A binder for this site on a fungal FK506-binding protein 2 faces a mixed chemical problem: an aromatic pocket, bordered by charges of both signs and by loops with exposed backbone. Structures and binding changes here came from a prediction model, not from the lab.

Target sequence: MRVPIITTLLTLALTGLSQAASLGVETTHGVECNRKTTKGDTVKMHYRGTLAEDGSQFDASYDRGTPFKFKLGAGRVIKGWDEGLLDMCVGEKRTLTIPPEYGYGDRGIGPIPGGATLIFQTELLEIEGVPKDEL

Starting nanobody, numbered sequentially rather than by an antibody scheme: QVQLQESGGGLVQAGGSLRLSCAASGTISSDSRMGWYRQAPGKEREFVAAISSSGTTHYADSVKGRFTISRDNAKNTVYLQMNSLKPEDTAVYYCAVYSLIMSGDIALTYWGQGTQVTVSS

Folding the sequences together gives this model.
């Protein structure tokens, strides 16, 4: 044995790790506020979701006329939303670029193919239970 | 829980038409989609079409212009009108209910038992 197995295995493990794309978070309309979203907040969002590959829309709350309500940071939504919508002011808009590791992975769902990167335009409408004077 | 019942499958000659129906029982959230997947022998299940409660539709490229999905919200029923059928459309067609955005331990997709569509050449 000319080369230590541990050194070879560590080198192969490091070179074998896929480089995961990072979550993209871009504020498209900024708002100054005193109260930003945190883990555990119940929030109401408008959104439009498109595939990065071809720009096709797969979902939009605007088409239903009702905002989407969920508990932030609680594993109730895809990882890209739970991480990308923290520290957000009411009235703020963000574009999220969600690689598959932060979305639906290799399997996809419905019209979203496996391995898809998702683009979400989001708008925070409300943090439930927060008085208007604290925003 | 949601139960889904498909109907309307059968044997049809190429160029023909079929209409599939899927009735849902139980409570379906307004954020859910109803739609269709299909699985040919030896192939993976693939998305065909879906419709939201507001009537927004999505189609796989392979069926655009030939298939039309529609929904009767009062009956919790979706329909798939399949026109200009081809032998490659032969598959078991599954009704599905799913929600986008949601994750975690909650089931993301509910499935029917399937209905066979066979298109002869």
């Amino acid at each position: 044995m000319r080369v230590p197995i541990i050194t070879t295995l560590l080198t192969l493990a490091l070179t074998g790790l896929s480089q995961a794309a990072s979550l993209g978070v871009e504020t498209t309309h900024g708002v100054e506020c005193n109260r930003k979203t945190t883990k555990g907040d119940t929030v109401k969002m408008h959104y439009r979701g498109t595939l990065a590959e071809d720009g096709s829309q797969f979902d939009a709350s605007y088409d239903r006329g009702t905002p989407f309500k969920f508990k932030l940071g609680a594993g109730r939504v895809i990882k890209g939303w739970d991480e990308g919508l923290l520290d957000m002011c009411v009235g703020e808009k963000r574009t999220l670029t969600i690689p598959p590791e932060y979305g639906y992975g290799d399997r996809g769902i419905g019209p979203i193919p496996g391995g898809a990167t998702l683009i979400f335009q989001t708008e925070l409408l409300e943090i439930e239970g927060v008085p208007k004077d604290e925003l | 829980q949601v139960q889904l019942q498909e109907s309307g499958g059968g044997l049809v000659q190429a160029g023909g038409s079929l209409r599939l129906s899927c009735a849902a029982s139980g409570t379906i959230s307004s954020d859910s989609r109803m739609g269709w997947y299909r699985q040919a022998p030896g192939k993976e299940r693939e998305f065909v079409a879906a419709i939201s409660s507001s009537g927004t539709t999505h189609y796989a490229d392979s069926v655009k212009g030939r298939f039309t999905i529609s929904r009767d919200n009062a009956k919790n029923t979706v329909y798939l009108q399949m026109n200009s059928l081809k032998p490659e459309d032969t598959a078991v067609y599954y009704c599905a209910v799913y929600s986008l955005i949601m994750s975690g331990d909650i089931a993301l997709t509910y499935w029917g038992q399937g209905t066979q569509v066979t298109v002869s050449s």

Initially, the binder's CDR3 loop placed Ile101 among the target's Tyr47, Phe68, Val77, Trp81 and Phe120. In CDR1, binder Asp31 and Arg33 formed salt bridges with target Arg64 and Asp59, respectively. Every substitution below was made in the binder, starting from the best version so far, the working design.

## Step 1: Three loop positions

Under the T56R+Y98P+G104Y variant, interaction with the target was predicted to be strongly disfavoured, and the starting design stayed. No reliable pose emerged. Binder Tyr98 had rested against target Ile109, Gly110 and Pro111, while Thr56 and Gly104 had made little contact. Losing the ring or restricting the backbone may have hurt, but the causes could not be separated.

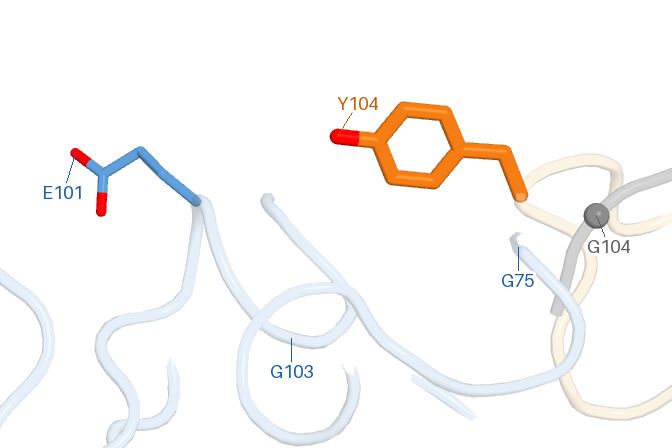
G104Y, overlaid on the earlier pose near target Gly75, Glu101 and Gly103, with the old side chain gray, the new one orange and target residues blue. Only one of the repeated predictions is pictured each time, with dashes for its possible hydrogen bonds; the text counts only contacts that most of the models share.

## Step 2: The pocket and its flanks

What S54R+I101S+L108F did, basically, was reduce predicted binding sharply, so it was dropped. The model could not place this variant convincingly. Binder Ser54 had hydrogen-bonded to the backbone of target Asp63, and Leu108 had touched target Ile109. The likeliest culprit was Ser101, too small and polar to replace isoleucine in an aromatic pocket.

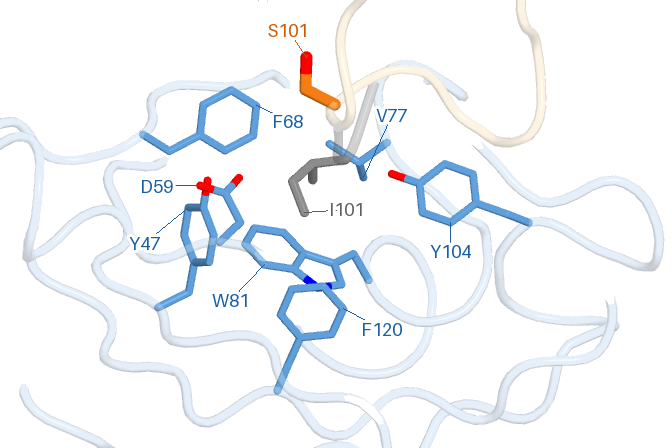
I101S among target Tyr47, Phe68, Val77, Trp81 and Phe120.

## Step 3: Position 102

One would expect the M102R variant to bind more tightly than the starting design, and it became the working design. Arginine lay against target Phe68, as methionine had, while binder Asp31 lost its salt bridge, among other small losses. The contacts did not explain the gain, although arginine can pair favourably with aromatic rings.

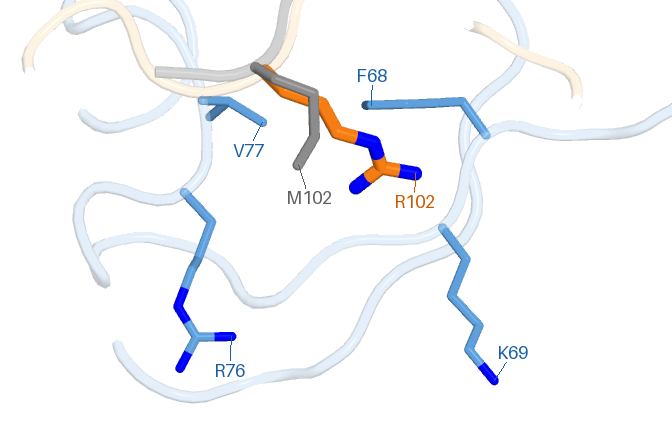
M102R near target Phe68, Lys69, Arg76 and Val77.

## Step 4: Around the CDR3 tip

What L100D+R102K+S103V did to predicted binding was weaken it greatly, and it was discarded without yielding a trustworthy pose. Binder Leu100 had contacted target Phe58, Asp59 and Ile109, so aspartate there could have met charge repulsion. Valine also lacked the hydroxyl that binder Ser103 had offered the backbone of target Gly75. The lysine's effect was unknown.

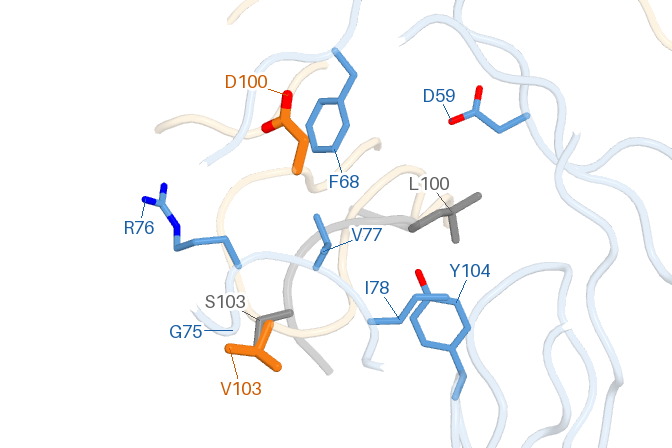
S103V+L100D near target Asp59, Gly75, Arg76 and Tyr104.

## Step 5: Position 106

Under the I106G variant, predicted interaction was essentially unaffected, and the working design stood. Neither residue touched the target consistently, so the side chain appeared dispensable. Binder Ser103 gained a hydrogen bond to the backbone of target Val77, to no evident benefit.

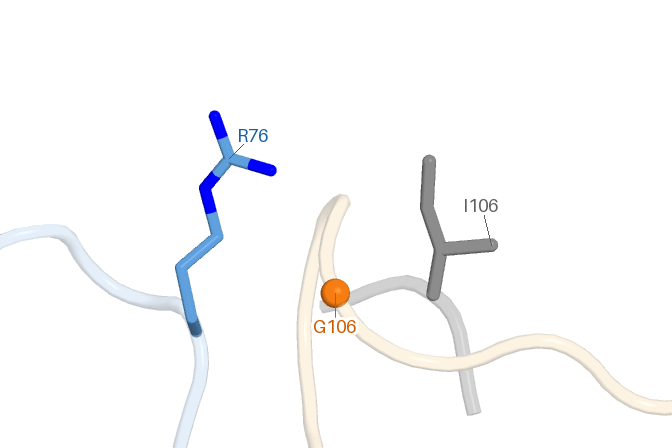
I106G near target Arg76, with the old binder overlaid on the new pose.

## Step 6: Charges and the pocket

What R33Q+T56R+I101L did, basically, was boost predicted binding, and all three were carried forward. In CDR2, binder Arg56 formed a salt bridge with target Asp63, which threonine had only grazed. Binder Gln33 kept a hydrogen bond to the backbone of target Phe58 and gave up the Asp59 salt bridge, but no longer held a positive charge beside target Arg64. Binder Leu101 preserved the aromatic contacts and backbone bonds. Any of these could have contributed, and Arg56 alone had evidently not been enough to rescue step 1.

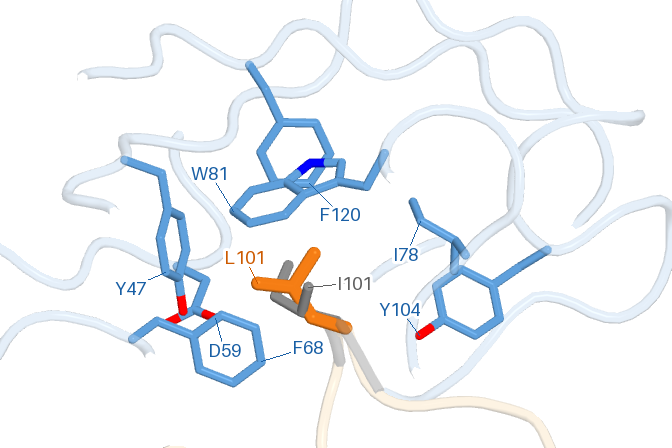
I101L among target Tyr47, Phe68, Ile78, Trp81 and Phe120.

## Step 7: Charge at 102

One would expect the R102E variant to bind more weakly than the working design, which was retained. Binder Glu102 bonded through its backbone to target Tyr104 but lost contact with Phe68. An acid was probably a poor partner for that ring, particularly with target Lys69 and Arg76 offering no salt bridge in return.

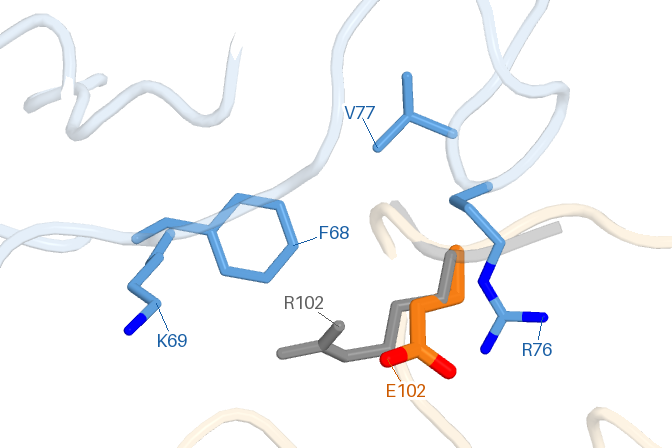
R102E near target Phe68, Lys69, Arg76 and Val77.

## Step 8: CDR2 and position 102

What S54R+R56M+R102W did to predicted binding was weaken it, and it was set aside. Binder Trp102 spread across target Phe68, Phe70, Arg76 and Val77, so broader contact did not guarantee improvement. Meanwhile, binder Met56 could not keep the salt bridge to target Asp63, and binder Arg54 lay against the like-charged target Arg64, despite bonding to its backbone.

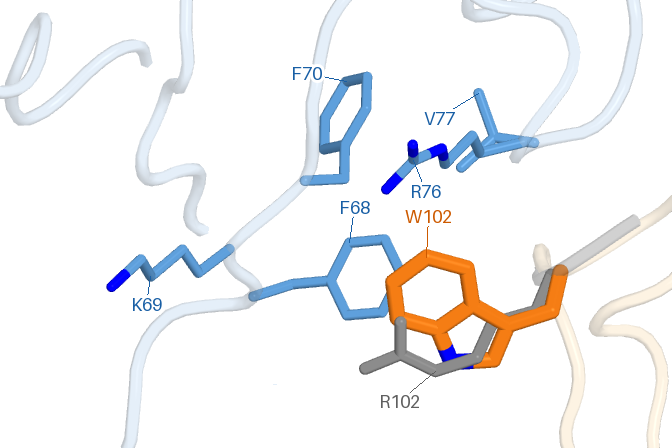
R102W near target Phe68, Phe70, Arg76 and Val77.

## Step 9: Position 31

Under the D31S variant, interaction was predicted to be disfavoured, so aspartate stayed. Binder Asp31 had leaned on target Phe68, whereas serine merely brushed Arg64. Binder Leu100 also lost a backbone bond to target Tyr104. Aspartate thus seemed useful even without its original salt bridge.

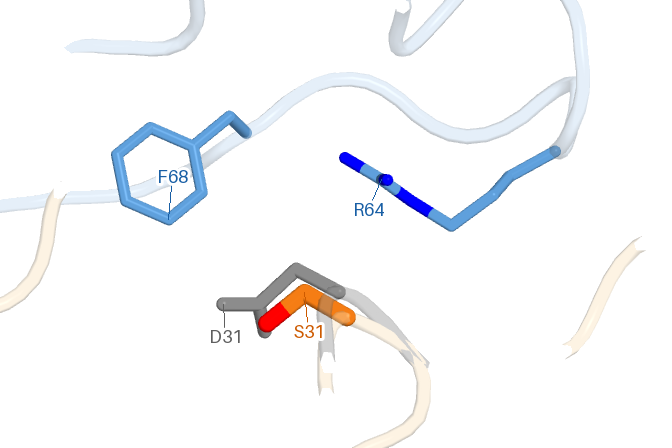
D31S near target Arg64 and Phe68.

## Step 10: Along CDR3

What Y98F+L100P+L108N did, basically, was boost predicted binding, giving a new working design. Binder Phe98 kept tyrosine's contacts with target Ile109, Gly110 and Pro111, suggesting that the hydroxyl was unnecessary. Binder Pro100 touched less than leucine, retaining target Phe58 and Asp59, while binder Ser99 gained a backbone bond to target Tyr104. Neither residue at binder position 108 made lasting contact. Proline may have stiffened the loop usefully, but it was not tested alone.

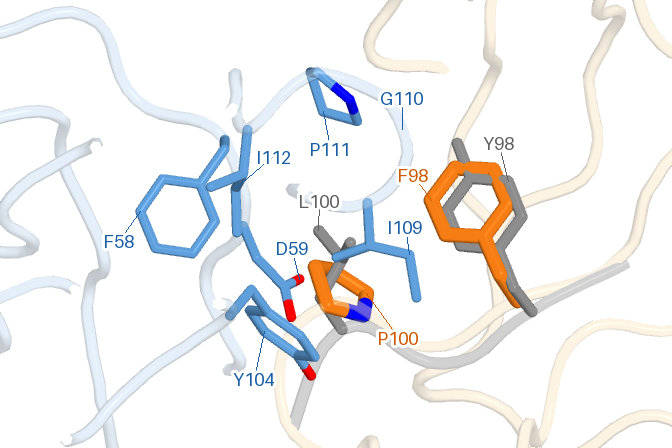
L100P+Y98F near target Phe58, Asp59, Ile109, Gly110 and Pro111.

## Step 11: Three serines

One would expect the S30L+S53P+S103D variant to bind far more weakly than the working design, and it went no further. Binder Leu30 lost serine's backbone bond to target Arg64, although Pro53 now pressed against that residue. Binder Asp103 kept its backbone pairing with target Arg76 but lost the bond to Gly75, plausibly because a carboxylate cannot donate to a backbone carbonyl.

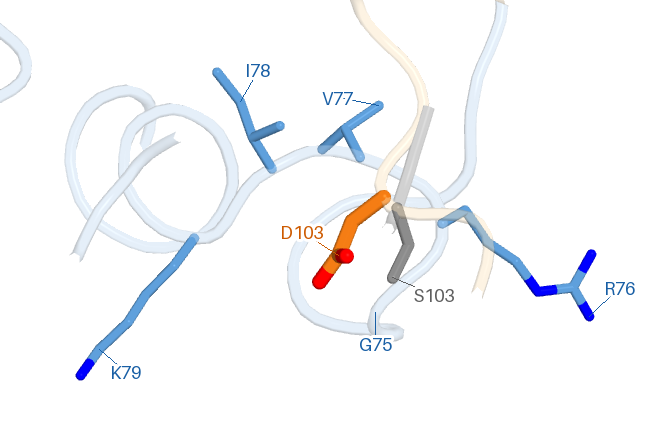
S103D near target Gly75, Arg76, Val77 and Ile78.

## Step 12: The interface edge

What S32Y+S52T+I106G did to predicted binding was strengthen it, and this became the working design. Binder Tyr32 made no persistent contact, Thr52 skimmed target Phe58 and Asp59, and Gly106 skimmed target Gly75 and Arg76. Binder Pro100 gained a backbone bond to target Tyr104. Since I106G alone had been neutral earlier, these slight contacts left the gain largely unexplained.

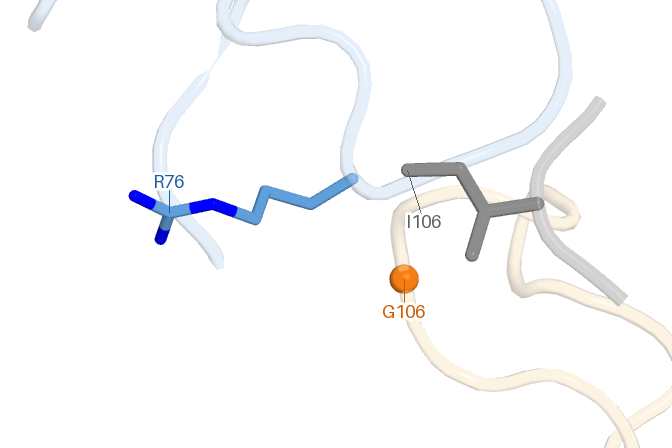
I106G beside target Arg76, with the previous binder laid onto the new pose.

## Step 13: CDR1 and the pocket

Under the D31S+S99N+L101M variant, predicted interaction was strongly disfavoured, and the working design was kept. Binder Met101 still reached the pocket's aromatic residues, but both it and Asn99 lost backbone bonds to target Tyr104. Binder Ser31, already unfavourable alone, again loosened contact with target Phe68. Filling the pocket apparently did not suffice.

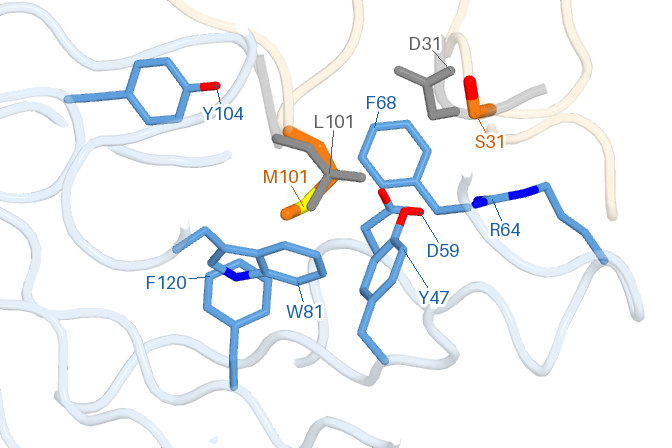
L101M+D31S near target Tyr47, Arg64, Phe68, Trp81 and Tyr104.

## Step 14: Leucine at 102

What R102L did, basically, was reduce predicted binding, so arginine remained. Binder Leu102 kept its backbone bond to target Tyr104 but no longer touched Phe68, and binder Pro100 lost its own bond to Tyr104. Since methionine had touched Phe68 and still trailed arginine, both reach and the charged head probably mattered.

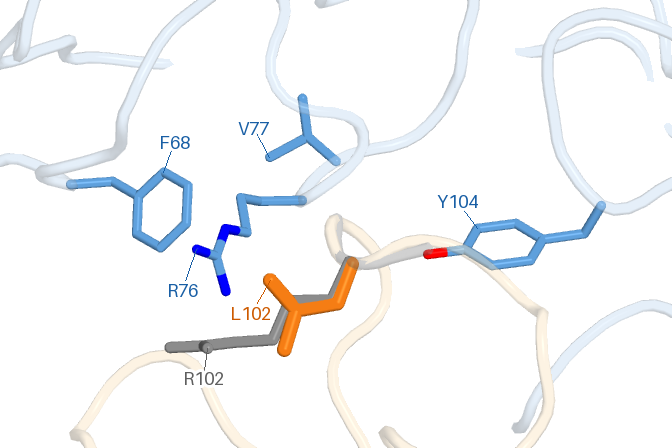
R102L near target Phe68, Arg76, Val77 and Tyr104.

## Step 15: Three hydrophobic replacements

One would expect the S30V+S99W+N108I variant to bind much more weakly than the working design, and it was not adopted. Binder Val30 touched target Arg64 without serine's backbone bond, Trp99 lost the backbone bond to target Tyr104, and Ile108 lost the contact asparagine had acquired with target Ile109. The bulkier residues may have displaced the backbone.

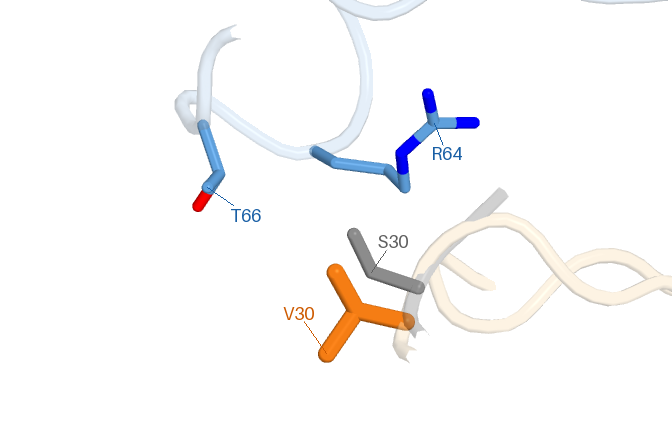
S30V near target Arg64 and Thr66.

## What this target wants

The best design came from step 12 and was predicted to bind far better than the start, with a confidently modelled interface.

Final sequence: QVQLQESGGGLVQAGGSLRLSCAASGTISSDYQMGWYRQAPGKEREFVAAITSSGRTHYADSVKGRFTISRDNAKNTVYLQMNSLKPEDTAVYYCAVFSPLRSGDGANTYWGQGTQVTVSS

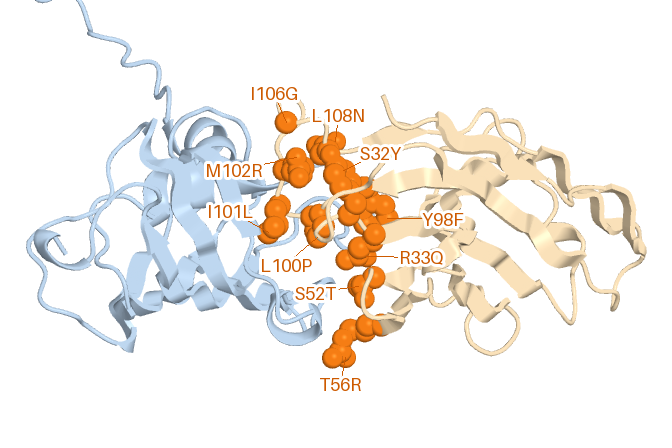
The final complex, with the target pale blue, the binder pale orange and side chains that differ from the start as orange spheres.

The predictions favour a branched hydrophobic residue at binder position 101, among target Tyr47, Phe68, Trp81 and Phe120, with the surrounding backbone bonded to target Ile78 and Tyr104. Single substitutions most clearly support binder Arg102 and Asp31, both against target Phe68.

Evidence from combined changes favours binder Arg56 opposite target Asp63, neutral Gln33, Pro100 against target Phe58, and an aromatic ring at 98 against the target's Ile109 to Pro111 loop. Binder framework residues Tyr37 and Phe47 met that loop in both the starting and final designs.

The predictions argue against glutamate or leucine at binder position 102 and serine at 31. More tentatively, they discourage a small polar residue at 101, acids at 100 or 103, arginine at 54, and larger replacements for Ser30 and Ser99.